# A minibinder for a tetrapyrrole methyltransferase

Our target is a uroporphyrin-III C/tetrapyrrole methyltransferase from Sulfolobaceae, possibly just one domain of the full protein. The site we are looking at is built mostly from loops, and mixes exposed hydrophobic side chains with hydroxyl groups and positive charges.

Here is the target: MNLYGIGIGPGDPELITLKALKMIRKVDAIVVPVSSLKLTYNAVKPYLGGKEVIEFNLPVRRDRSEYRKLADSISSYREVAYVTLGDPAFYSSLYRLSEHVSVAEVVPGISSFSWCSALHKIPIGLGDEKVLISPGNLDGSYKADTFVFMKGETEAPIKCGNGYFTVSIKRSAQSRNG

And here is our starting binder, 71 residues long: GKFKFEFEDDYDDFDEFMNYMEYYLEEAIEKGGSKEDLEKIYNYYSKLVGDNSWYAKNVKKLYEMKLKKLK

The predicted pose of the binder on its target:
């Protein structure tokens, strides 16, 4: 059994990659992380083409036994994809499942902060600038030229989303006169 | 109060966030919690997503669905 991670981008259908679509068509089944309102499932549903879907209720406390049960339940398939909104590189439950199942390949997706950068037409990094990506509760001792904050509102001037689900970007490149 | 909640403060995505909220609501219902206990849970999660957003609409929807079970 081969497990694939697939990033599907930030929700815009035009921002799903051709490789993500090709992988969706290739696999036998698709694992979709869900909650009661099936928000991720509804976002990916147009691309599934009648493909078998395995809904995975994301466990509270990230219970390892629930991820192990999922790993066992998918072991009978030849090829399985696990879907992540955005890009699997950033806070994806794929990497909790991967503690129990080897990942054969990960297809990247457009992250929320890449999408936010594009909406505001600003760079995240140029030249030798240092970029730090963090949840919004970062203390002030960390240094970077650009901060990308996820998982919470901050005082950063560039924002996309709301409340806890805000991505924000703070650049200091214009303050380099000293 | 009758129930002490230690809410998680780290969520990978909105589905995980909603599953935590649902977990706490269902625990309160199963253990004989009151409407006031469910309101505490709702107020905590509602505050995290702010007002007048798609997130806030769905948080309220989940709360209202579970409140109907409290009879």
């Amino acid at each position: 059994m081969n497990l694939y991670g697939i990033g599907i981008g930030p929700g815009d259908p035009e921002l799903i990659t051709l490789k993500a679509l090709k992988m969706i068509r290739k696999v036998d089944a698709i694992v979709v992380p869900v909650s009661s309102l099936k928000l991720t499932y509804n976002a990916v549903k147009p691309y599934l083409g009648g493909k078998e879907v395995i809904e995975f209720n994301l466990p509270v406390r990230r219970d390892r036994s629930e991820y192990r049960k999922l790993a066992d339940s998918i072991s009978s398939y030849r090829e399985v994809a696990y879907v992540t909104l955005g890009d699997p590189a950033f806070y994806s439950s794929l990497y909790r499942l991967s503690e129990h199942v080897s990942v054969a390949e990960v297809v990247p997706g457009i992250s929320s902060f890449s999408w936010c950068s594009a909406l505001h037409k600003i760079p995240i990094g140029l030249g030798d600038e240092k970029v730090l990506i963090s949840p919004g509760n970062l203390d002030g001792s960390y240094k970077a030229d650009t901060f990308v904050f996820m998982k919470g509102e901050t005082e950063a001037p560039i924002k996309c989303g709301n409340g806890y689900f805000t991505v924000s970007i703070k650049r200091s490149a214009q303050s380099r006169n000293g | 109060g009758k129930f002490k909640f230690e809410f998680e403060d780290d969520y990978d995505d909105f589905d995980e966030f909603m599953n935590y909220m649902e977990y706490y609501l269902e625990e309160a219902i199963e253990k004989g919690g009151s409407k006031e206990d469910l309101e505490k849970i709702y107020n905590y999660y509602s505050k995290l997503v702010g007002d007048n957003s798609w997130y806030a609409k769905n948080v309220k929807k989940l709360y209202e669905m579970k409140l109907k079970k409290l009879k």

Every structure and outcome here is computed, so take each as a plausible guess rather than a measurement. At each step we change the best design so far, which we call the reference, and compare the result with it.

## The first helix and its neighbours

We begin with E22Q+N58K. The binder's Glu22 hydrogen-bonds to the target's Ser36, and its Asn58 rests against the target's Leu37 and Leu39. The variant is predicted to perform far worse than the reference, with no reliable binding pose. A long, charged lysine may sit badly beside the leucines, but we cannot separate the two changes.

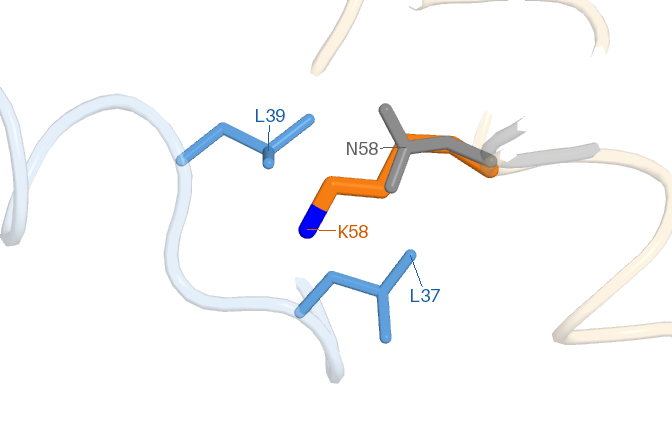
N58K beside the target's Leu37 and Leu39, with the variant overlaid on the earlier pose; close-ups show old side chains in gray, new ones in orange and target residues in blue. Throughout, dashed lines are the polar contacts of just the one model drawn; some don't hold up in repeat predictions, and the text doesn't count them.

Next comes E16D+Y20Q. The binder's Glu16 forms a salt bridge with the target's Arg62, while Tyr20 lies against the target's Val60 and Arg61 and hydrogen-bonds to that arginine's backbone. Affinity is estimated to be far lower than the reference's, and again the binder cannot be placed with confidence. Both replacements are smaller, so they may fall short of this loop.

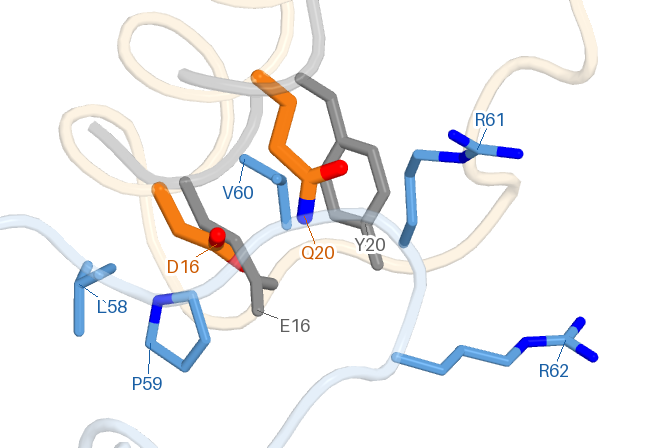
E16D+Y20Q near the target's Val60, Arg61 and Arg62.

Now take M18L, where the binder's methionine leans on the target's Leu37. For predicted binding, this is beneficial, and we carry it forward. The leucine only grazes the target's Ser35, Leu37 and Leu39, so the contacts do not explain the gain.

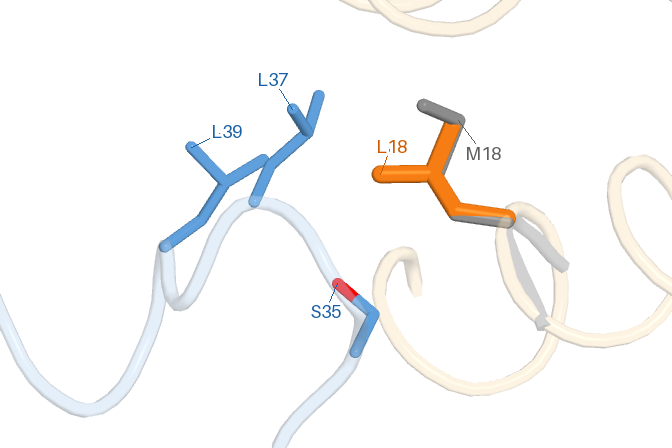
M18L with the target's Ser35, Leu37 and Leu39.

## The acidic loop and the third helix

In D10S+M65E, we replace a binder aspartate that forms salt bridges with the target's Arg62 and Lys151, and a methionine that brushes the target's Ser36. The modelled association seems to deteriorate. Ser10 keeps the backbone hydrogen bond to Arg62 but has no charge to offer, and Glu65 merely skims the target's Leu37. The lost salt bridges are the likelier cause.

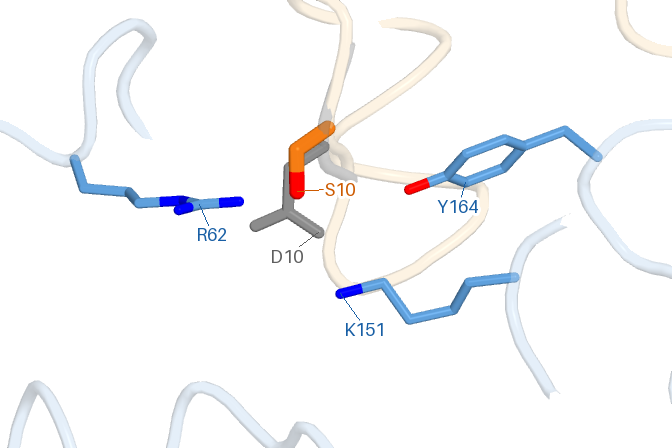
D10S among the target's Arg62, Lys151 and Tyr164.

We then try E22P+L62Q. The binder's Glu22 bonds to the target's Ser36, and Leu62 lightly touches Ser36 and the neighbouring Leu37. What follows for predicted binding is impairment. Gln62 picks up a hydrogen bond to Ser36, but Pro22 makes no lasting contact, and the binder's Asp10 loses its bridge to the target's Lys151. Proline lacks a backbone NH and may distort the first helix.

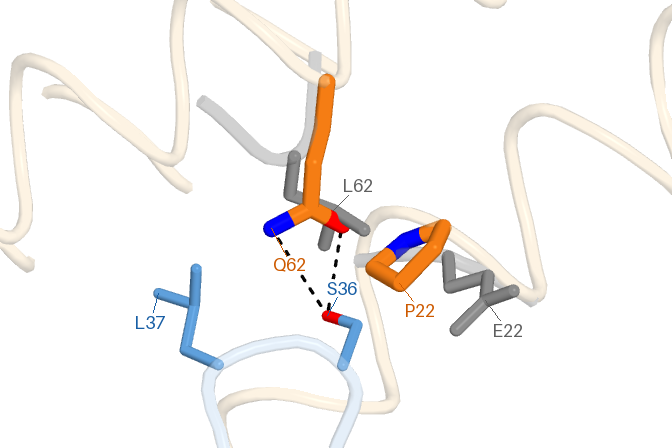
E22P+L62Q beside the target's Ser36 and Leu37.

## Around the target's Leu39 and Phe165

Our next step is W54F+Y55S. The binder's Trp54 sits against the target's Leu39, and Tyr55 against its Phe165. This variant is expected to perform worse than the reference. Phe54 still reaches Leu39, but Ser55 has no stable contact, and the binder's Val49 also leaves Phe165. Uncovering that hydrophobic ring plausibly contributes.

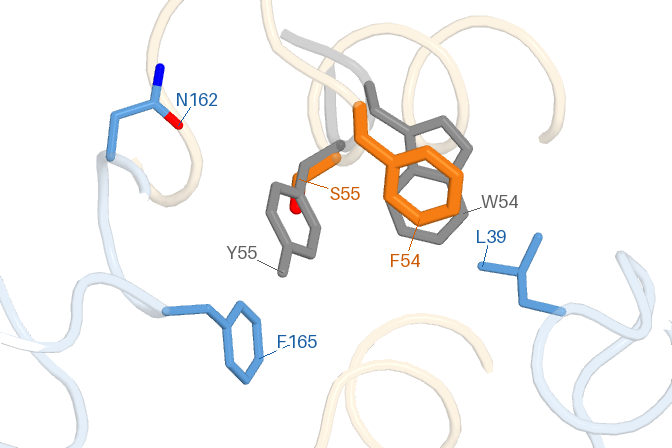
W54F+Y55S with the target's Leu39, Asn162 and Phe165.

Y55I changes only that tyrosine, the partner of the target's Phe165. Estimated affinity falls far below the reference's. Isoleucine still touches Phe165, so contact alone is not enough, and a flat aromatic ring may fit here in a way that neither replacement can. The contacts do not tell us why the drop is larger than with the previous pair.

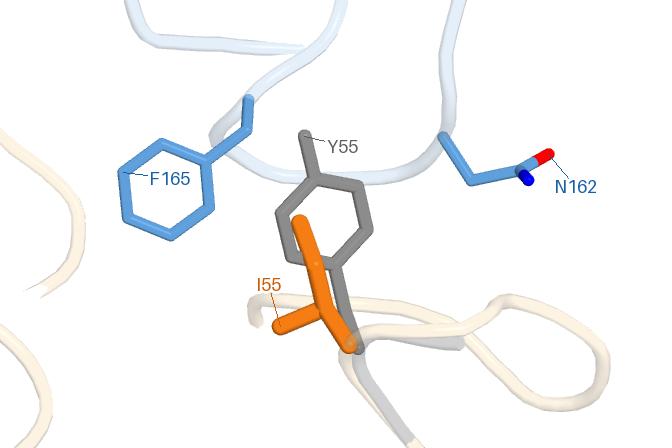
Y55I next to the target's Asn162 and Phe165.

## The start of the first helix

Consider D15E+D51K. The binder's Asp15 touches the target's Val34 and hydrogen-bonds to its Ser35 and Thr40, whereas Asp51 has no regular partner. In the prediction, the pair is beneficial and becomes our reference. Glu15 keeps those interactions and adds hydrogen bonds to the backbone of the target's Leu39 and Thr40. An extra methylene seems to bring the carboxylate to the start of a target helix, where free NH groups welcome negative charge. Lys51 stays out of contact, though we cannot rule out a contribution from it.

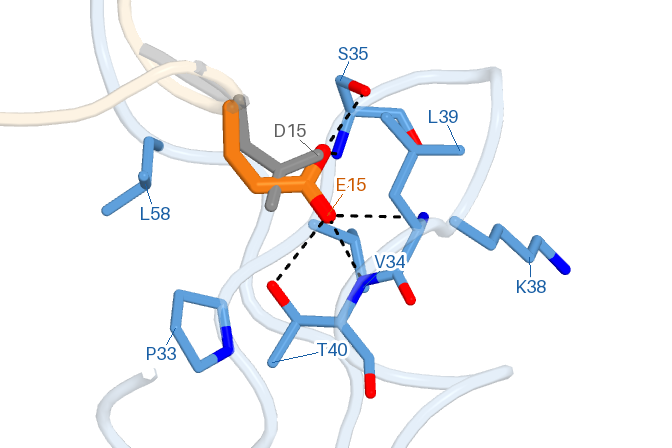
D15E with the target's Val34, Ser35, Leu39 and Thr40.

E15M+E16F replaces that glutamate and its neighbour, which pairs with the target's Arg62. The computed association seems to deteriorate sharply, and no trustworthy pose emerges. Neither hydrophobic side chain can stand in for a carboxylate, so both polar anchors are presumably lost.

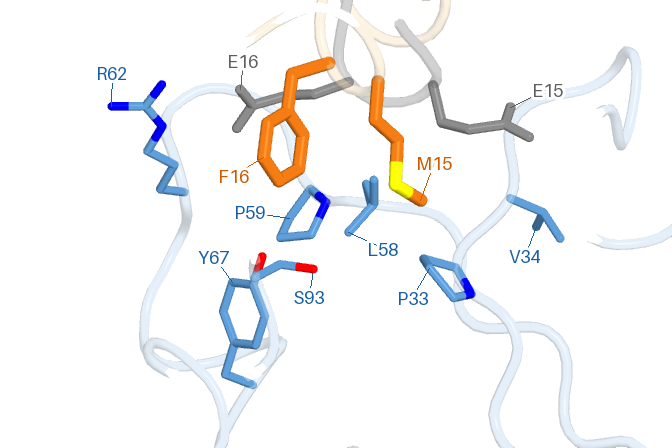
E15M+E16F overlaid on the earlier pose, near the target's Val34, Leu58 and Arg62.

Then we have D9E+E15P. The binder's Asp9 just brushes the target's Tyr164, while Glu15 bonds to Ser35, Leu39 and Thr40. The predicted result is severe impairment. Glu9 remains as peripheral as the aspartate. Pro15 nestles against the target's Pro33, Val34 and Thr40 but makes no hydrogen bonds, which probably explains much of the loss.

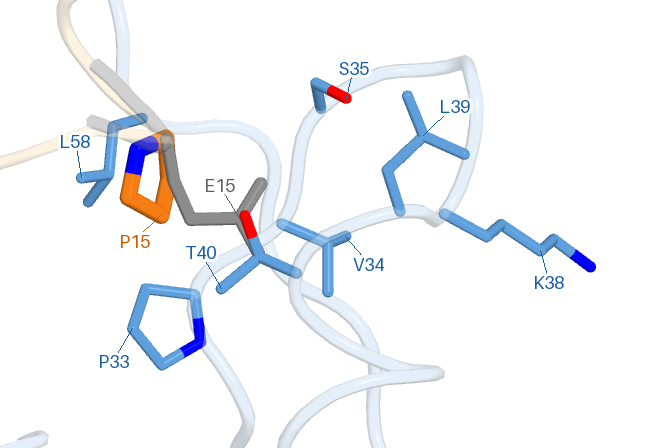
E15P against the target's Pro33, Val34 and Thr40.

Just before this position, we make D13E+F14I. The binder's Asp13 has only glancing contact with the target's Leu58 and Phe165, and Phe14 lies against its Leu39 and Phe165. The variant is predicted to outperform the reference, so we keep both changes. Glu13 reaches the target's Leu58, Ser92 and Ser93, hydrogen-bonding to both the backbone and side chain of Ser93. Ile14 retains Phe165 but gives up Leu39, which the binder's Leu18 now contacts. A longer acid finding new partners is an attractive explanation, but the repacking could matter too.

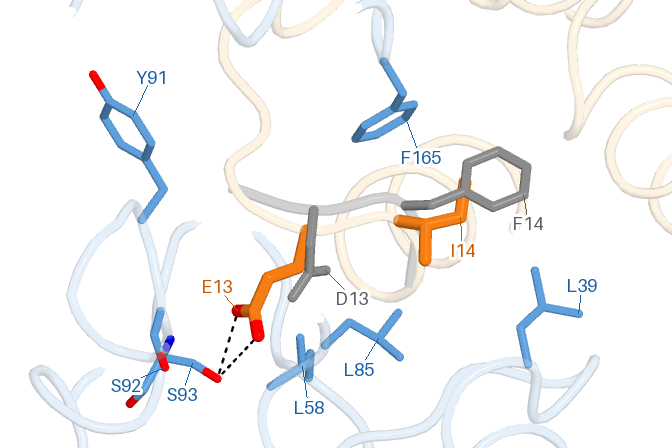
D13E+F14I with the target's Leu39, Leu58, Ser92, Ser93 and Phe165.

Next is E15Q+N58T, changing the binder's glutamate at the target's Ser35, Leu39 and Thr40, and its asparagine at Leu37 and Leu39. Affinity is estimated to be lower than the reference's. Gln15 gives up the glutamate's hydrogen bonds and bonds instead to the target's Tyr41 and the backbone of Pro33. Thr58 keeps Leu39 but loses Leu37. A neutral amide seems a poor substitute for the carboxylate, although threonine may share the blame.

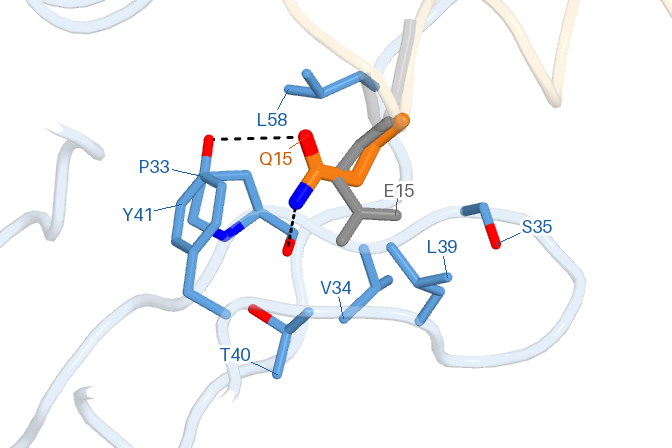
E15Q among the target's Pro33, Ser35, Leu39, Thr40 and Tyr41.

## The target's loops at Ser36 and Tyr164

Now we try E22R+Y55L. The binder's Glu22 bonds to the target's Ser36, and Tyr55 by now spans its Leu39 and Phe165. For expected binding, this is strongly detrimental. Arg22 only grazes Ser36, and Leu55 holds Phe165 alone. That fits a preference for a ring at position 55, but reversing the charge at 22 may also be costly.

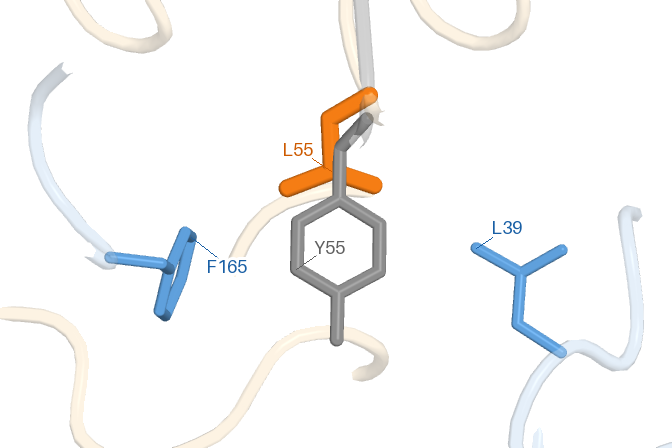
Y55L beside the target's Leu39 and Phe165.

L48W enlarges a residue in the binder's second helix that touches the target's Tyr164 and shares a backbone hydrogen bond with it. The modelled association seems to deteriorate greatly. Tryptophan preserves both interactions, but the binder's Asn52 and Ser53 lose their backbone bonds to the target's Asn162, and Trp54 shifts from the target's Trp115 to Leu39. The bulky ring probably displaces the adjoining binder loop.

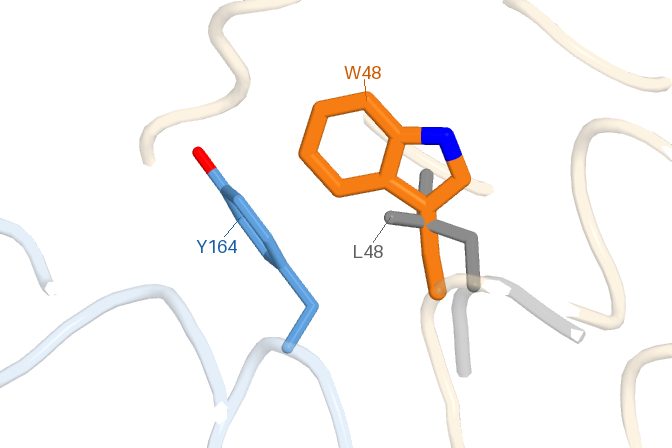
L48W against the target's Tyr164.

We turn to N58D, where the binder's asparagine rests on the target's Leu37 and Leu39. The prediction is essentially no net effect, and the reference stays. Aspartate keeps both leucine contacts, although the binder's Ser53 loses a backbone bond to the target's Asn162. Since the two side chains are nearly the same shape, fit may matter more here than the added charge.

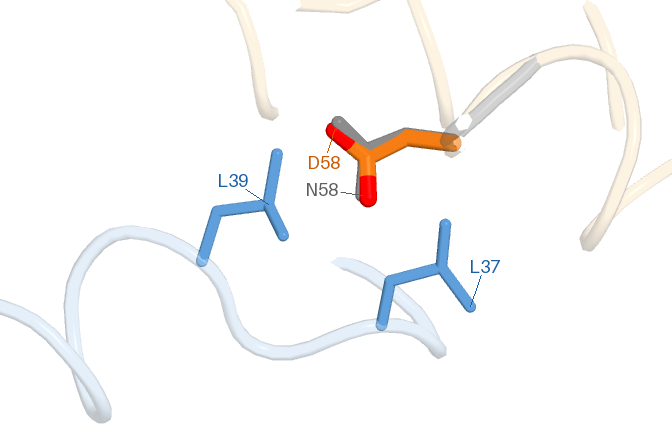
N58D with the target's Leu37 and Leu39.

## The whole interface

Our best design carries D13E+F14I+E15 in place of Asp15, along with M18L and D51K. It is predicted to bind far better than the starting design, with a confidently modelled interface.

Here is its sequence: GKFKFEFEDDYDEIEEFLNYMEYYLEEAIEKGGSKEDLEKIYNYYSKLVGKNSWYAKNVKKLYEMKLKKLK

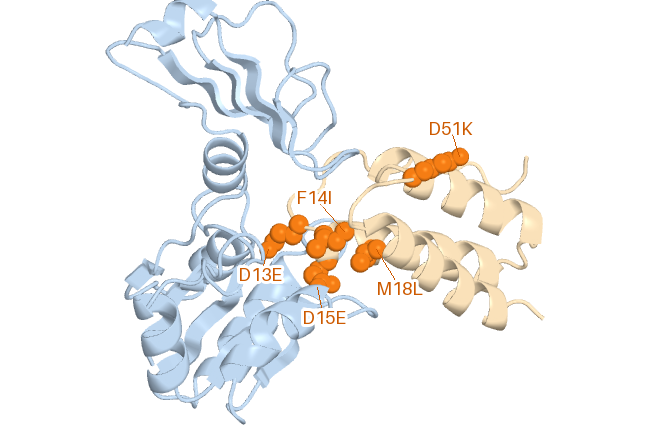
The final complex, with the target in pale blue, the binder in pale orange and the side chains that differ from the start as orange spheres.

So what does this target want? The predictions favor a binder with a run of well-placed acids. Asp10, Asp12 and Glu16 meet the positive patch formed by the target's Arg62, Arg96 and Lys151. Glu13 reaches the target's Ser93, and Glu15 its Ser35, Leu39 and Thr40. Tyr20 and Tyr23 cover the target's Val60 and Arg61, while Glu22 bonds to its Ser36. Much of this rests on paired changes or on contacts alone, so individual contributions remain uncertain.

Around the target's Leu37, Leu39, Tyr164 and Phe165, single changes give clearer evidence. There the predictions favor leucine at binder positions 18 and 48, tyrosine at 55, and a compact asparagine or aspartate at 58. They argue against stripping charge from the acidic anchors, putting proline in the first helix, crowding position 48, or trading the ring at 55 for an aliphatic side chain.